The target is a SAM-dependent methyltransferase from Geothrix, possibly a single domain of it: MTGHTPETLADPSRPPSVAFTLRPIGIVHQAPKKPVRPPKYFAPIQRATLELFRPYLPGLAGLYEGVELWVVTCHAPSGQVPADAWQGGDGVPGVFATTTVERPNPIEFLRARLVDIDRERGLLQVVGLDVEEGAALLDIRLATSPHHRLTRPGE

The starting design is a 63-residue minibinder: MEIEITLIMPSRSAARLQARAFLRQADRTGAEVLSLTIRPADGDDDDDDDDDAESVVRIRFRV

Folding the sequences together gives this model.
């Protein structure tokens, strides 16, 4: 029995949208990218600091230096993305076969290695992360096998 | 096309910083900002600049 009329929430003059709210767990601080003049030898990979907000610091239990992390961030969308920018064809890969930042949603899902952790301040130094300065940090999680602790003798 | 991003930040200070970062990012990439609001998450605006209250950043962009 349809006891409701699902009002037409879509205004014909306005495209339909679905919105939801996210709770960032922190913010990303990027070190300056490579120098304007690249060095003659390759320097170490870009460093970034993940600053976690205080309520999330207990979630750091079990992380340690040397682990690989997946890092999920959100940034402002690019204003230079054509409507068909992510389509592939004729030898060009589509956006989902790439790691380009110009994607349908302004979300990065990138791998980084944890090199220093200040648990009291919630500051994680990572290498290999290249996102916009000030990106909202949405999530972090281990990137390794769930059984990485199997290196113990007898396992 | 318009994109709306809504983030619940742990404090008014964090919300202001995140909003500024997004504005700088949009300026760098050419996205037009249509609106930006920062409100207490519970709608209570009593303030006193209580930085303990969660705040909601809501930004709409034209891309």
């Amino acid at each position: 029995m349809t006891g409701h009329t699902p009002e037409t929430l879509a205004d014909p003059s306005r495209p339909p949208s679905v919105a939801f709210t996210l709770r960032p767990i922190g913010i990303v601080h990027q070190a300056p990218k490579k120098p304007v003049r690249p060095p003659k030898y390759f320097a170490p990979i870009q460093r970034a600091t993940l600053e976690l907000f205080r309520p999330y610091l207990p979630g750091l239990a079990g992380l340690y230096e040397g682990v690989e992390l997946w890092v999920v961030t959100c940034h402002a969308p690019s204003g230079q993305v054509p409507a068909d920018a992510w389509q592939g064809g004729d030898g060009v890969p589509g956006v989902f076969a790439t790691t380009t930042v110009e994607r349908p949603n302004p979300i990065e899902f990138l791998r980084a290695r944890l090199v220093d952790i200040d648990r009291e301040r919630g500051l994680l130094q990572v290498v290999g992360l290249d996102v916009e300065e000030g990106a909202a940090l949405l999530d972090i999680r281990l990137a390794t096998s769930p059984h990485h602790r199997l290196t113990r003798p007898g396992e | 096309m318009e994109i709306e991003i809504t983030l619940i930040m742990p404090s008014r200070s964090a919300a202001r910083l995140q909003a500024r970062a997004f504005l700088r990012q949009a300026d760098r990439t050419g996205a037009e900002v249509l609106s930006l609001t920062i409100r207490p998450a519970d709608g209570d605006d009593d303030d006193d600049d209580d930085d303990d209250a969660e705040s909601v950043v809501r930004i709409r962009f034209r891309v």

The binder's first strand runs along target residues T21 to P24 and ends near target F53. Its first helix lies across two target segments, C74 to G79 and E132 to A136. All structures and outcomes here are computed predictions, not measurements. Each round makes substitutions in the best design so far, called the parent.

Round 1. Is Q25->R bad news for binding?

Result: No, it is predicted to be good news, and the variant becomes the parent. On the binder's helix, arginine keeps glutamine's hydrogen bond to the target's A76 backbone and gives up the one to E133. It adds packing against H75 and a salt bridge with E132, so charge pairing probably helps. Binder E2 and E4 also gain backbone hydrogen bonds with target V18.

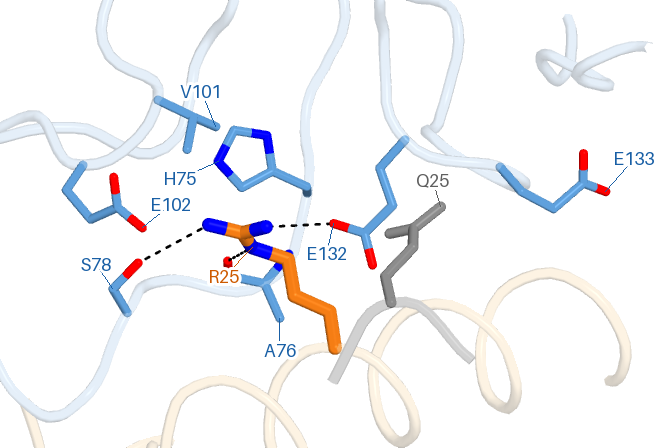
Q25->R, with the old side chain gray, the new one orange, and target residues including H75, A76 and E132 blue. Throughout, dashed lines are the polar contacts of just the one model drawn; some don't hold up in repeat predictions, and the text doesn't count them.

Round 2. How should T29->K/A31->P/F61->L rank against the parent?

Result: Far below it in predicted binding. In the parent, helix residue T29 meets target S78 and G79, loop residue A31 grazes that stretch, and third-strand F61 rests on target A76 and P77. The variant cannot be placed reliably on the target, so its contacts are unknown and no single substitution can be blamed.

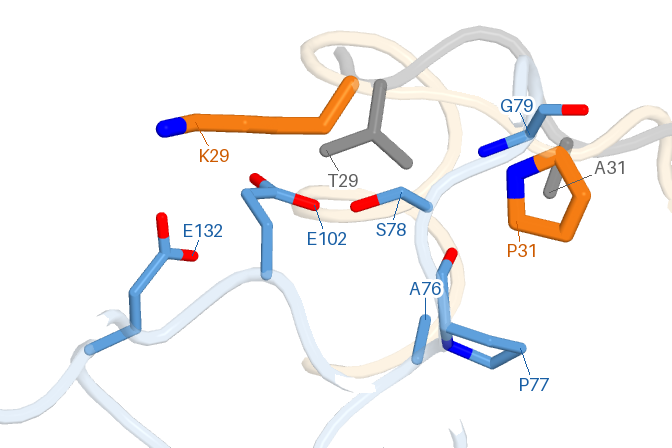
T29->K and A31->P beside target A76, P77, S78 and G79.

Round 3. Does P10->K/F22->Y/R28->I do anything to binding?

Result: Yes, it greatly weakens predicted binding. The parent's P10 contacts target F53, its F22 sits against target C74 to A76 and A136, and its R28 pairs with target E132. Isoleucine cannot make that salt bridge, and tyrosine's hydroxyl may fit poorly, but the variant yields no dependable complex in which to check.

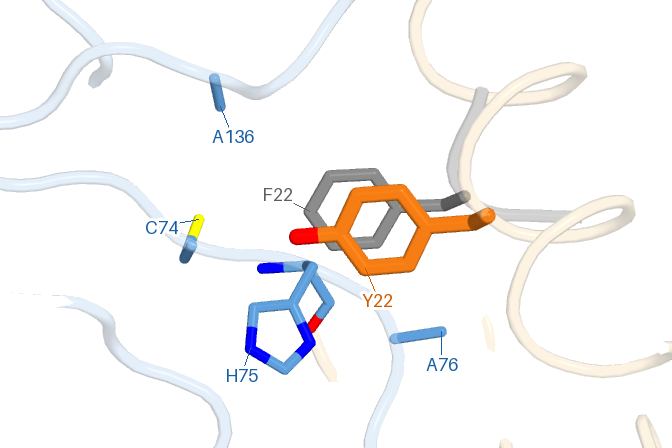
F22->Y with target C74, H75, A76 and A136.

Round 4. Does A14->Y/F61->Y reduce affinity for the target?

Result: No, predicted affinity increases, and both substitutions carry forward. Helix residue A14 reaches only target F53, whereas tyrosine also packs against I27 and E51 and hydrogen-bonds to E51. Binder Y61 keeps phenylalanine's contacts with target A76 and P77. The new contacts suggest a role for position 14, though neither substitution is tested alone.

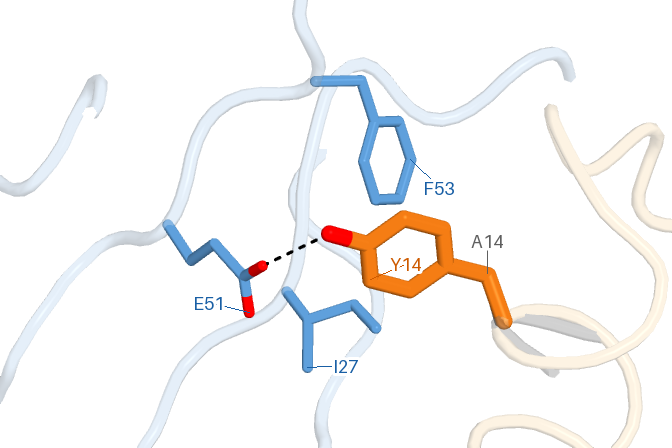
A14->Y with target I27, E51 and F53.

Round 5. Is M9->F/Q18->H/F22->W a neutral change for binding?

Result: No, it is predicted to be beneficial, and this becomes the parent. On the first strand, F9 keeps target P24 and F53 while trading I27 for A136. On the helix, H18 retains the hydrogen bond to the target's G134 backbone and adds one to A136, and W22 exchanges target C74 and A136 for P77. Together these changes apparently outweigh the loss of binder R25's salt bridge with target E132.

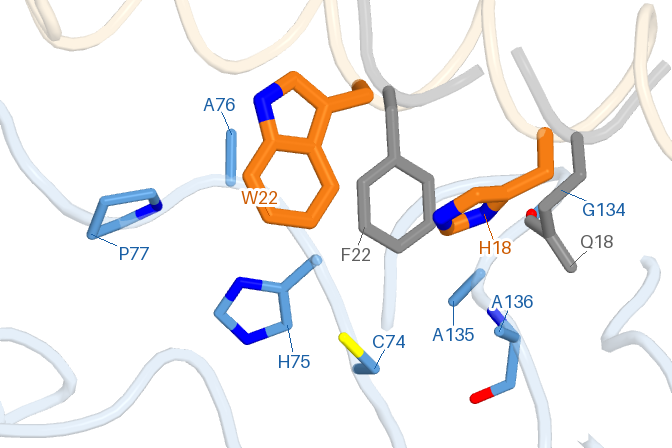
F22->W and Q18->H with target C74 to P77 and G134 to A136.

Round 6. May I ask whether L17->S/A21->M/E54->F is bad news for binding?

Result: Yes, the prediction is very bad news. Serine at helix position 17 loses most of leucine's contact with target I27 and G134, and loop residue F54 forfeits the salt bridge with target R23. Binder M21 touches more of the target than alanine does, but it may crowd the helix, since binder H18 loses contact with target A135.

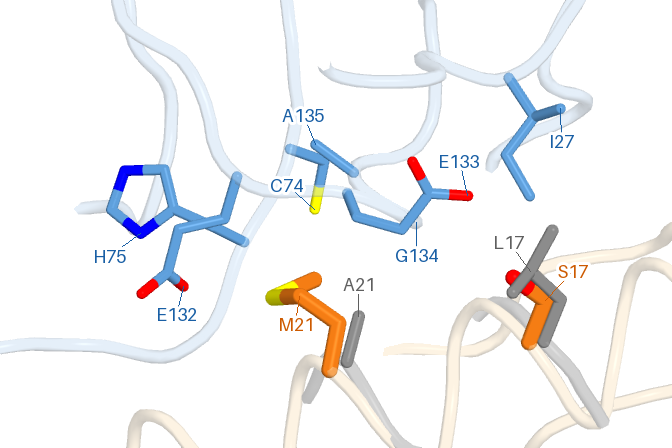
A21->M and L17->S with target I27, H75 and E133 to A135.

Round 7. Where does E4->K/L7->A/F9->Y rank against the parent?

Result: Far below it in predicted binding. All these positions lie on the first strand, where the parent's E4 pairs its backbone with target V18 and F20, L7 contacts target L22 and P24, and F9 contacts target P24, F53 and A136. Poorer hydrophobic packing is a plausible cause, but no trustworthy bound structure emerges to confirm it.

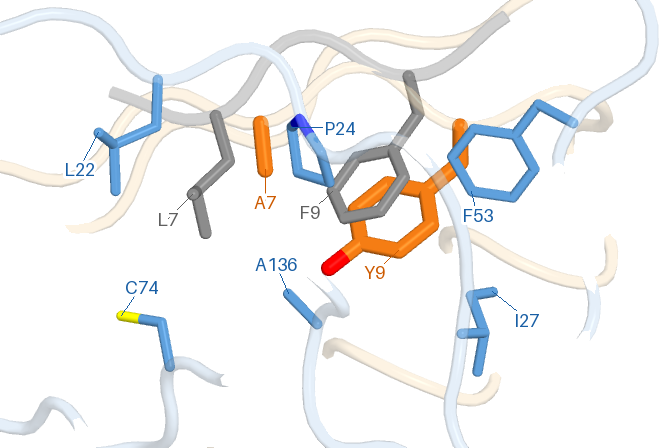
F9->Y and L7->A with target L22, P24, F53 and A136.

Round 8. Does L17->K/R25->L/A26->Y affect binding at all?

Result: Yes, modelled binding is much weaker. On the parent's helix, L17 covers target I27 and G134, A26 skims target A76, and R25 hydrogen-bonds to target H75 and A76 while pairing with E108. Leucine cannot supply those polar side-chain interactions. The variant's placement is too uncertain to show what each substitution does.

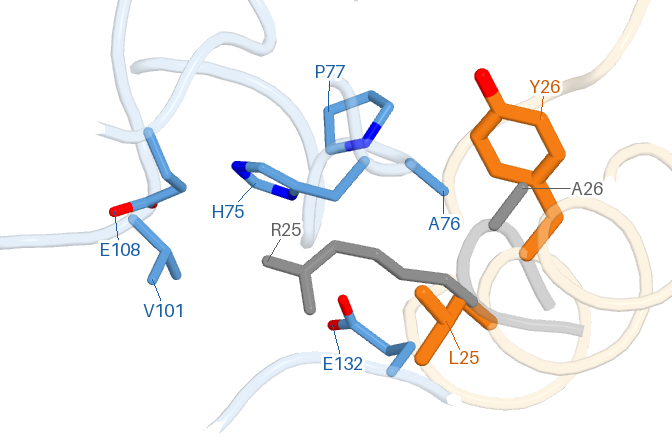
R25->L and A26->Y with target H75, A76, E108 and E132.

Round 9. Does L7->F/A21->S/V56->A lower affinity?

Result: No, computed affinity rises, and the variant becomes the parent. Binder F7 keeps leucine's contacts with target L22 and P24 and extends to C74 and A136. Binder S21 stays against target G134 and adds a hydrogen bond to the E133 backbone. Either gain could contribute, while third-strand position 56 has no lasting target contact before or after.

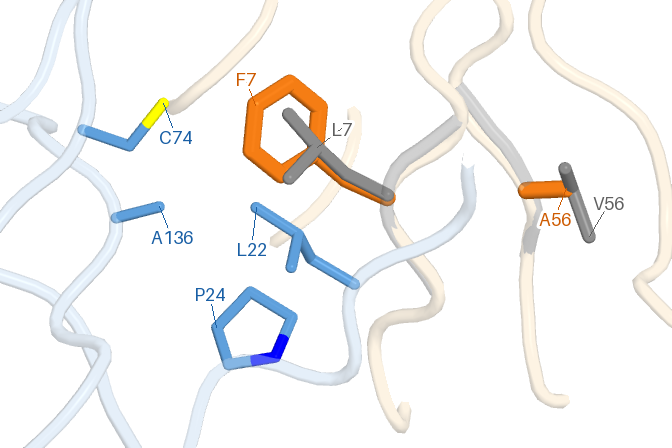
L7->F and V56->A, with target L22, P24, C74 and A136.

Round 10. Is R28->P/A31->R/E54->D neutral as far as binding goes?

Result: No, it is predicted to be detrimental. Binder P28 loses the salt bridge with target E132, and R31 loses alanine's contact with target P77. Binder T29 also loses its hydrogen bonds to target P77 and G79, perhaps because proline distorts the helix. Binder D54 preserves the salt bridge with target R23.

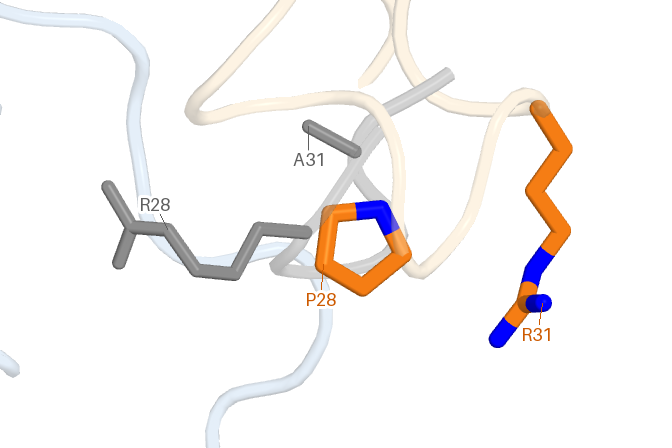
A31->R and R28->P, with the old binder laid onto the new pose and no target residue near enough to draw.

Round 11. Is F9->M/H18->T/V57->L bad news for binding?

Result: Neither good nor bad, by prediction, so the parent stays. Binder M9 still contacts target P24 and F53. Binder T18 keeps the hydrogen bond to target G134 but loses the packing against A135 and A136, perhaps offset by new polar contacts from binder S21 and R25. Third-strand position 57 makes no consistent target contact either way.

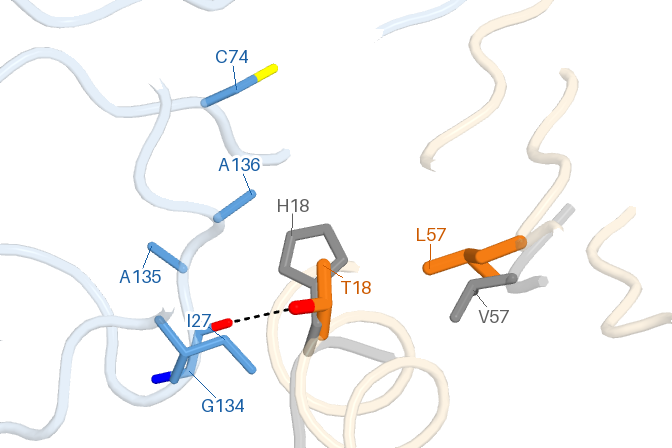
H18->T and V57->L, with target G134, A135 and A136.

Round 12. How should F9->H rank against the parent?

Result: Below it in predicted binding. Histidine keeps target P24 but loses F53. Binder F7 also loses target A136, and binder H18 its hydrogen bond to target G134. Since phenylalanine and methionine both reach F53, this patch seems to prefer a hydrophobic side chain to a polar ring.

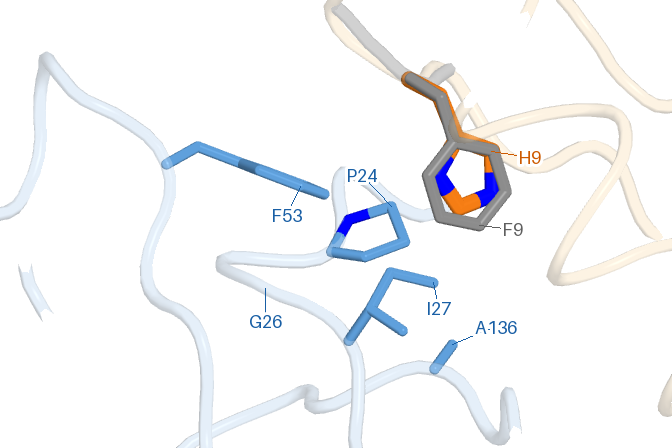
F9->H with target P24, I27, F53 and A136.

Round 13. Does I8->M do anything to binding?

Result: Not really; it is predicted to be neutral and is not kept. Like isoleucine, methionine lies against target T21 and R23 and pairs its backbone with L22. That strand pairing uses no side-chain atoms, which may explain the tolerance.

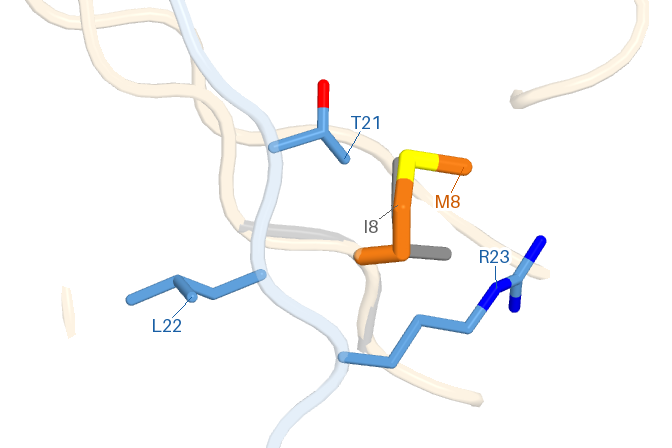
I8->M with target T21, L22 and R23.

Round 14. Does H18->T/W22->F/A31->V reduce affinity?

Result: Yes, predicted affinity decreases. Binder T18 loses packing against target A135 and A136, and binder F22 no longer reaches target P77, although binder V31 adds contact with target S78. Because T18 is tolerated in round 11, suspicion leans toward the other substitutions, without separating them.

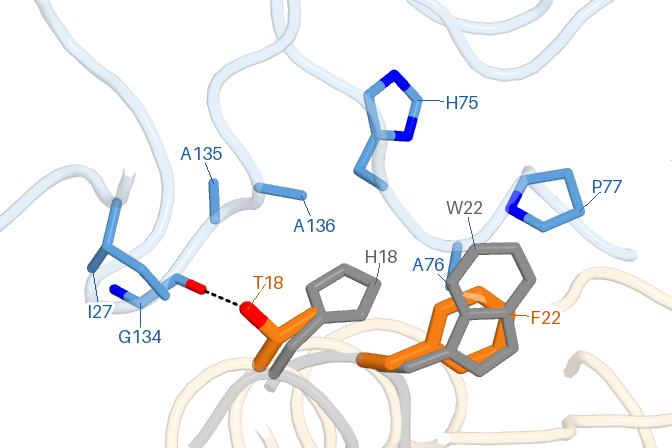
H18->T and W22->F with target H75 to P77 and G134 to A136.

Round 15. Is Y14->A/W22->F/R25->Q a neutral change?

Result: No, restoring these starting residues is predicted to be detrimental. Binder A14 loses target I27 and E51, while binder Q25 lacks arginine's hydrogen bonds and its salt bridge, which in this parent is with target E132. Binder F22 keeps tryptophan's partners here, so the losses at 14 and 25 are plausible but unproven causes.

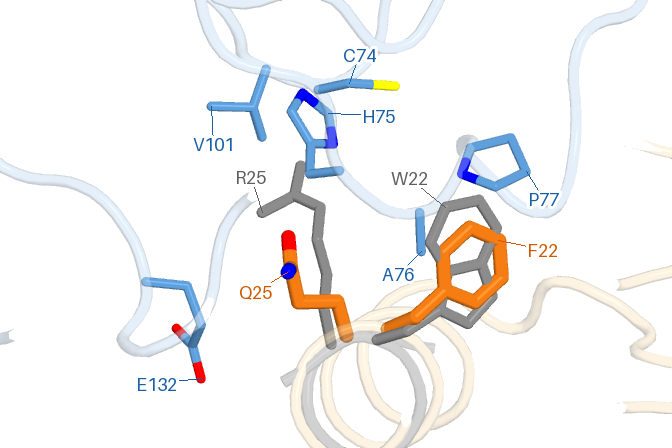
R25->Q and W22->F with target H75, A76, P77 and E132.

Round 16. Would E2->R be bad news for binding?

Result: No, it is predicted to be neither good nor bad, and the parent stays. This first-strand position keeps its backbone hydrogen bond with target V18. Arginine brings a like charge near target R14, apparently at little cost.

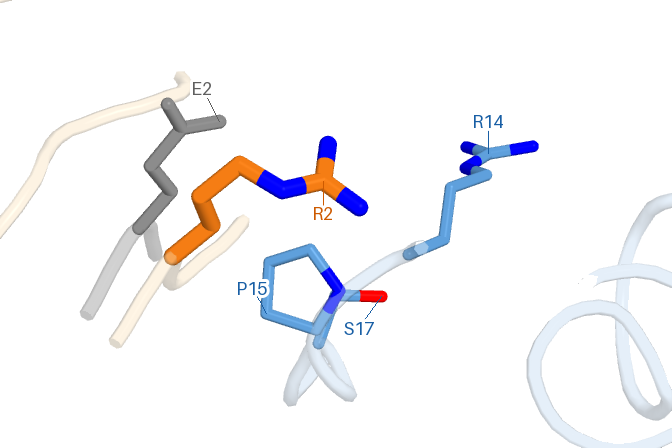
E2->R with target R14, P15 and S17.

Round 17. Where should A31->S rank against the parent?

Result: Level with it in predicted binding, so alanine stays. Both residues rest against target P77 from the binder's loop, suggesting that either small side chain fits.

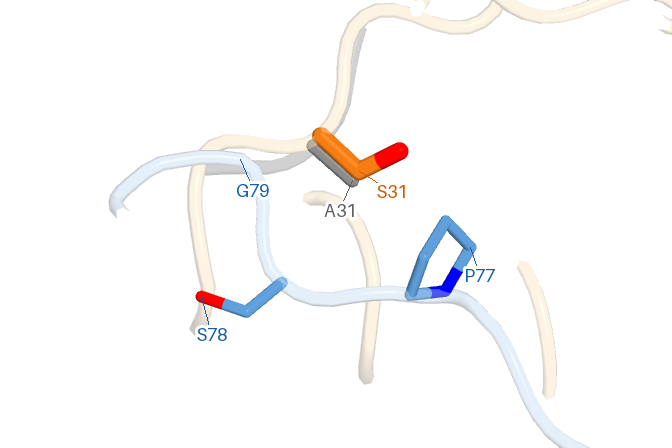
A31->S with target P77, S78 and G79.

Round 18. Does L17->Q change binding at all?

Result: Not really; the prediction is neutral, and leucine stays. Glutamine loses target G134 but still packs against I27, so this helix position seems able to accept a polar side chain with enough reach.

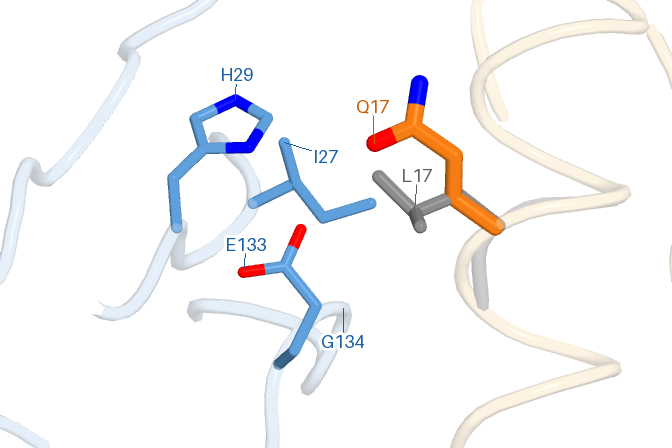
L17->Q with target I27, H29, E133 and G134.

The best design overall comes from round 9 and is predicted to bind far better than the start, with a confidently modelled interface. It carries L7->F/M9->F/A14->Y/Q18->H/A21->S/F22->W/Q25->R/V56->A/F61->Y.

Its sequence is: MEIEITFIFPSRSYARLHARSWLRRADRTGAEVLSLTIRPADGDDDDDDDDDAESAVRIRYRV

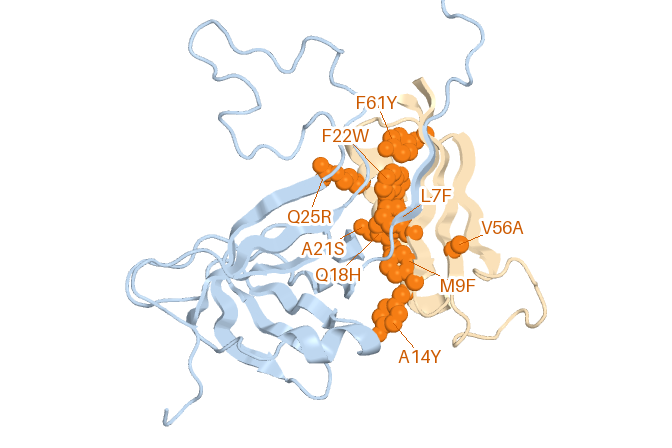
The final complex, with the target pale blue, the binder pale orange, and side chains that differ from the start as orange spheres.

What does this target want from a binder?

The predictions favor a first strand whose backbone, at binder positions 2, 4, 6 and 8, pairs with target V18, F20 and L22. Hydrophobic side chains at binder 7 and 9 cover the surface around target P24 and F53, and an acidic residue at binder 54 meets target R23.

On the helix, they favor tyrosine at 14 to reach target I27 and E51, a hydrogen-bonding residue at 18 and a small one at 21 beside target G134, and tryptophan at 22 against target H75 to P77. Binder arginines at 24, 25 and 28 complement target E132, while binder T29 and a small residue at 31 meet the target loop around P77.

Binder positions 2, 8, 17 and 31 each tolerate the single substitution tried there. The clearest thing to avoid is histidine at 9. With less certainty, because the substitutions come in groups, the predictions also disfavor shrinking 7 or 14, adding bulk at 21, placing proline at 28 or 31, and removing the arginine at 25 or 28.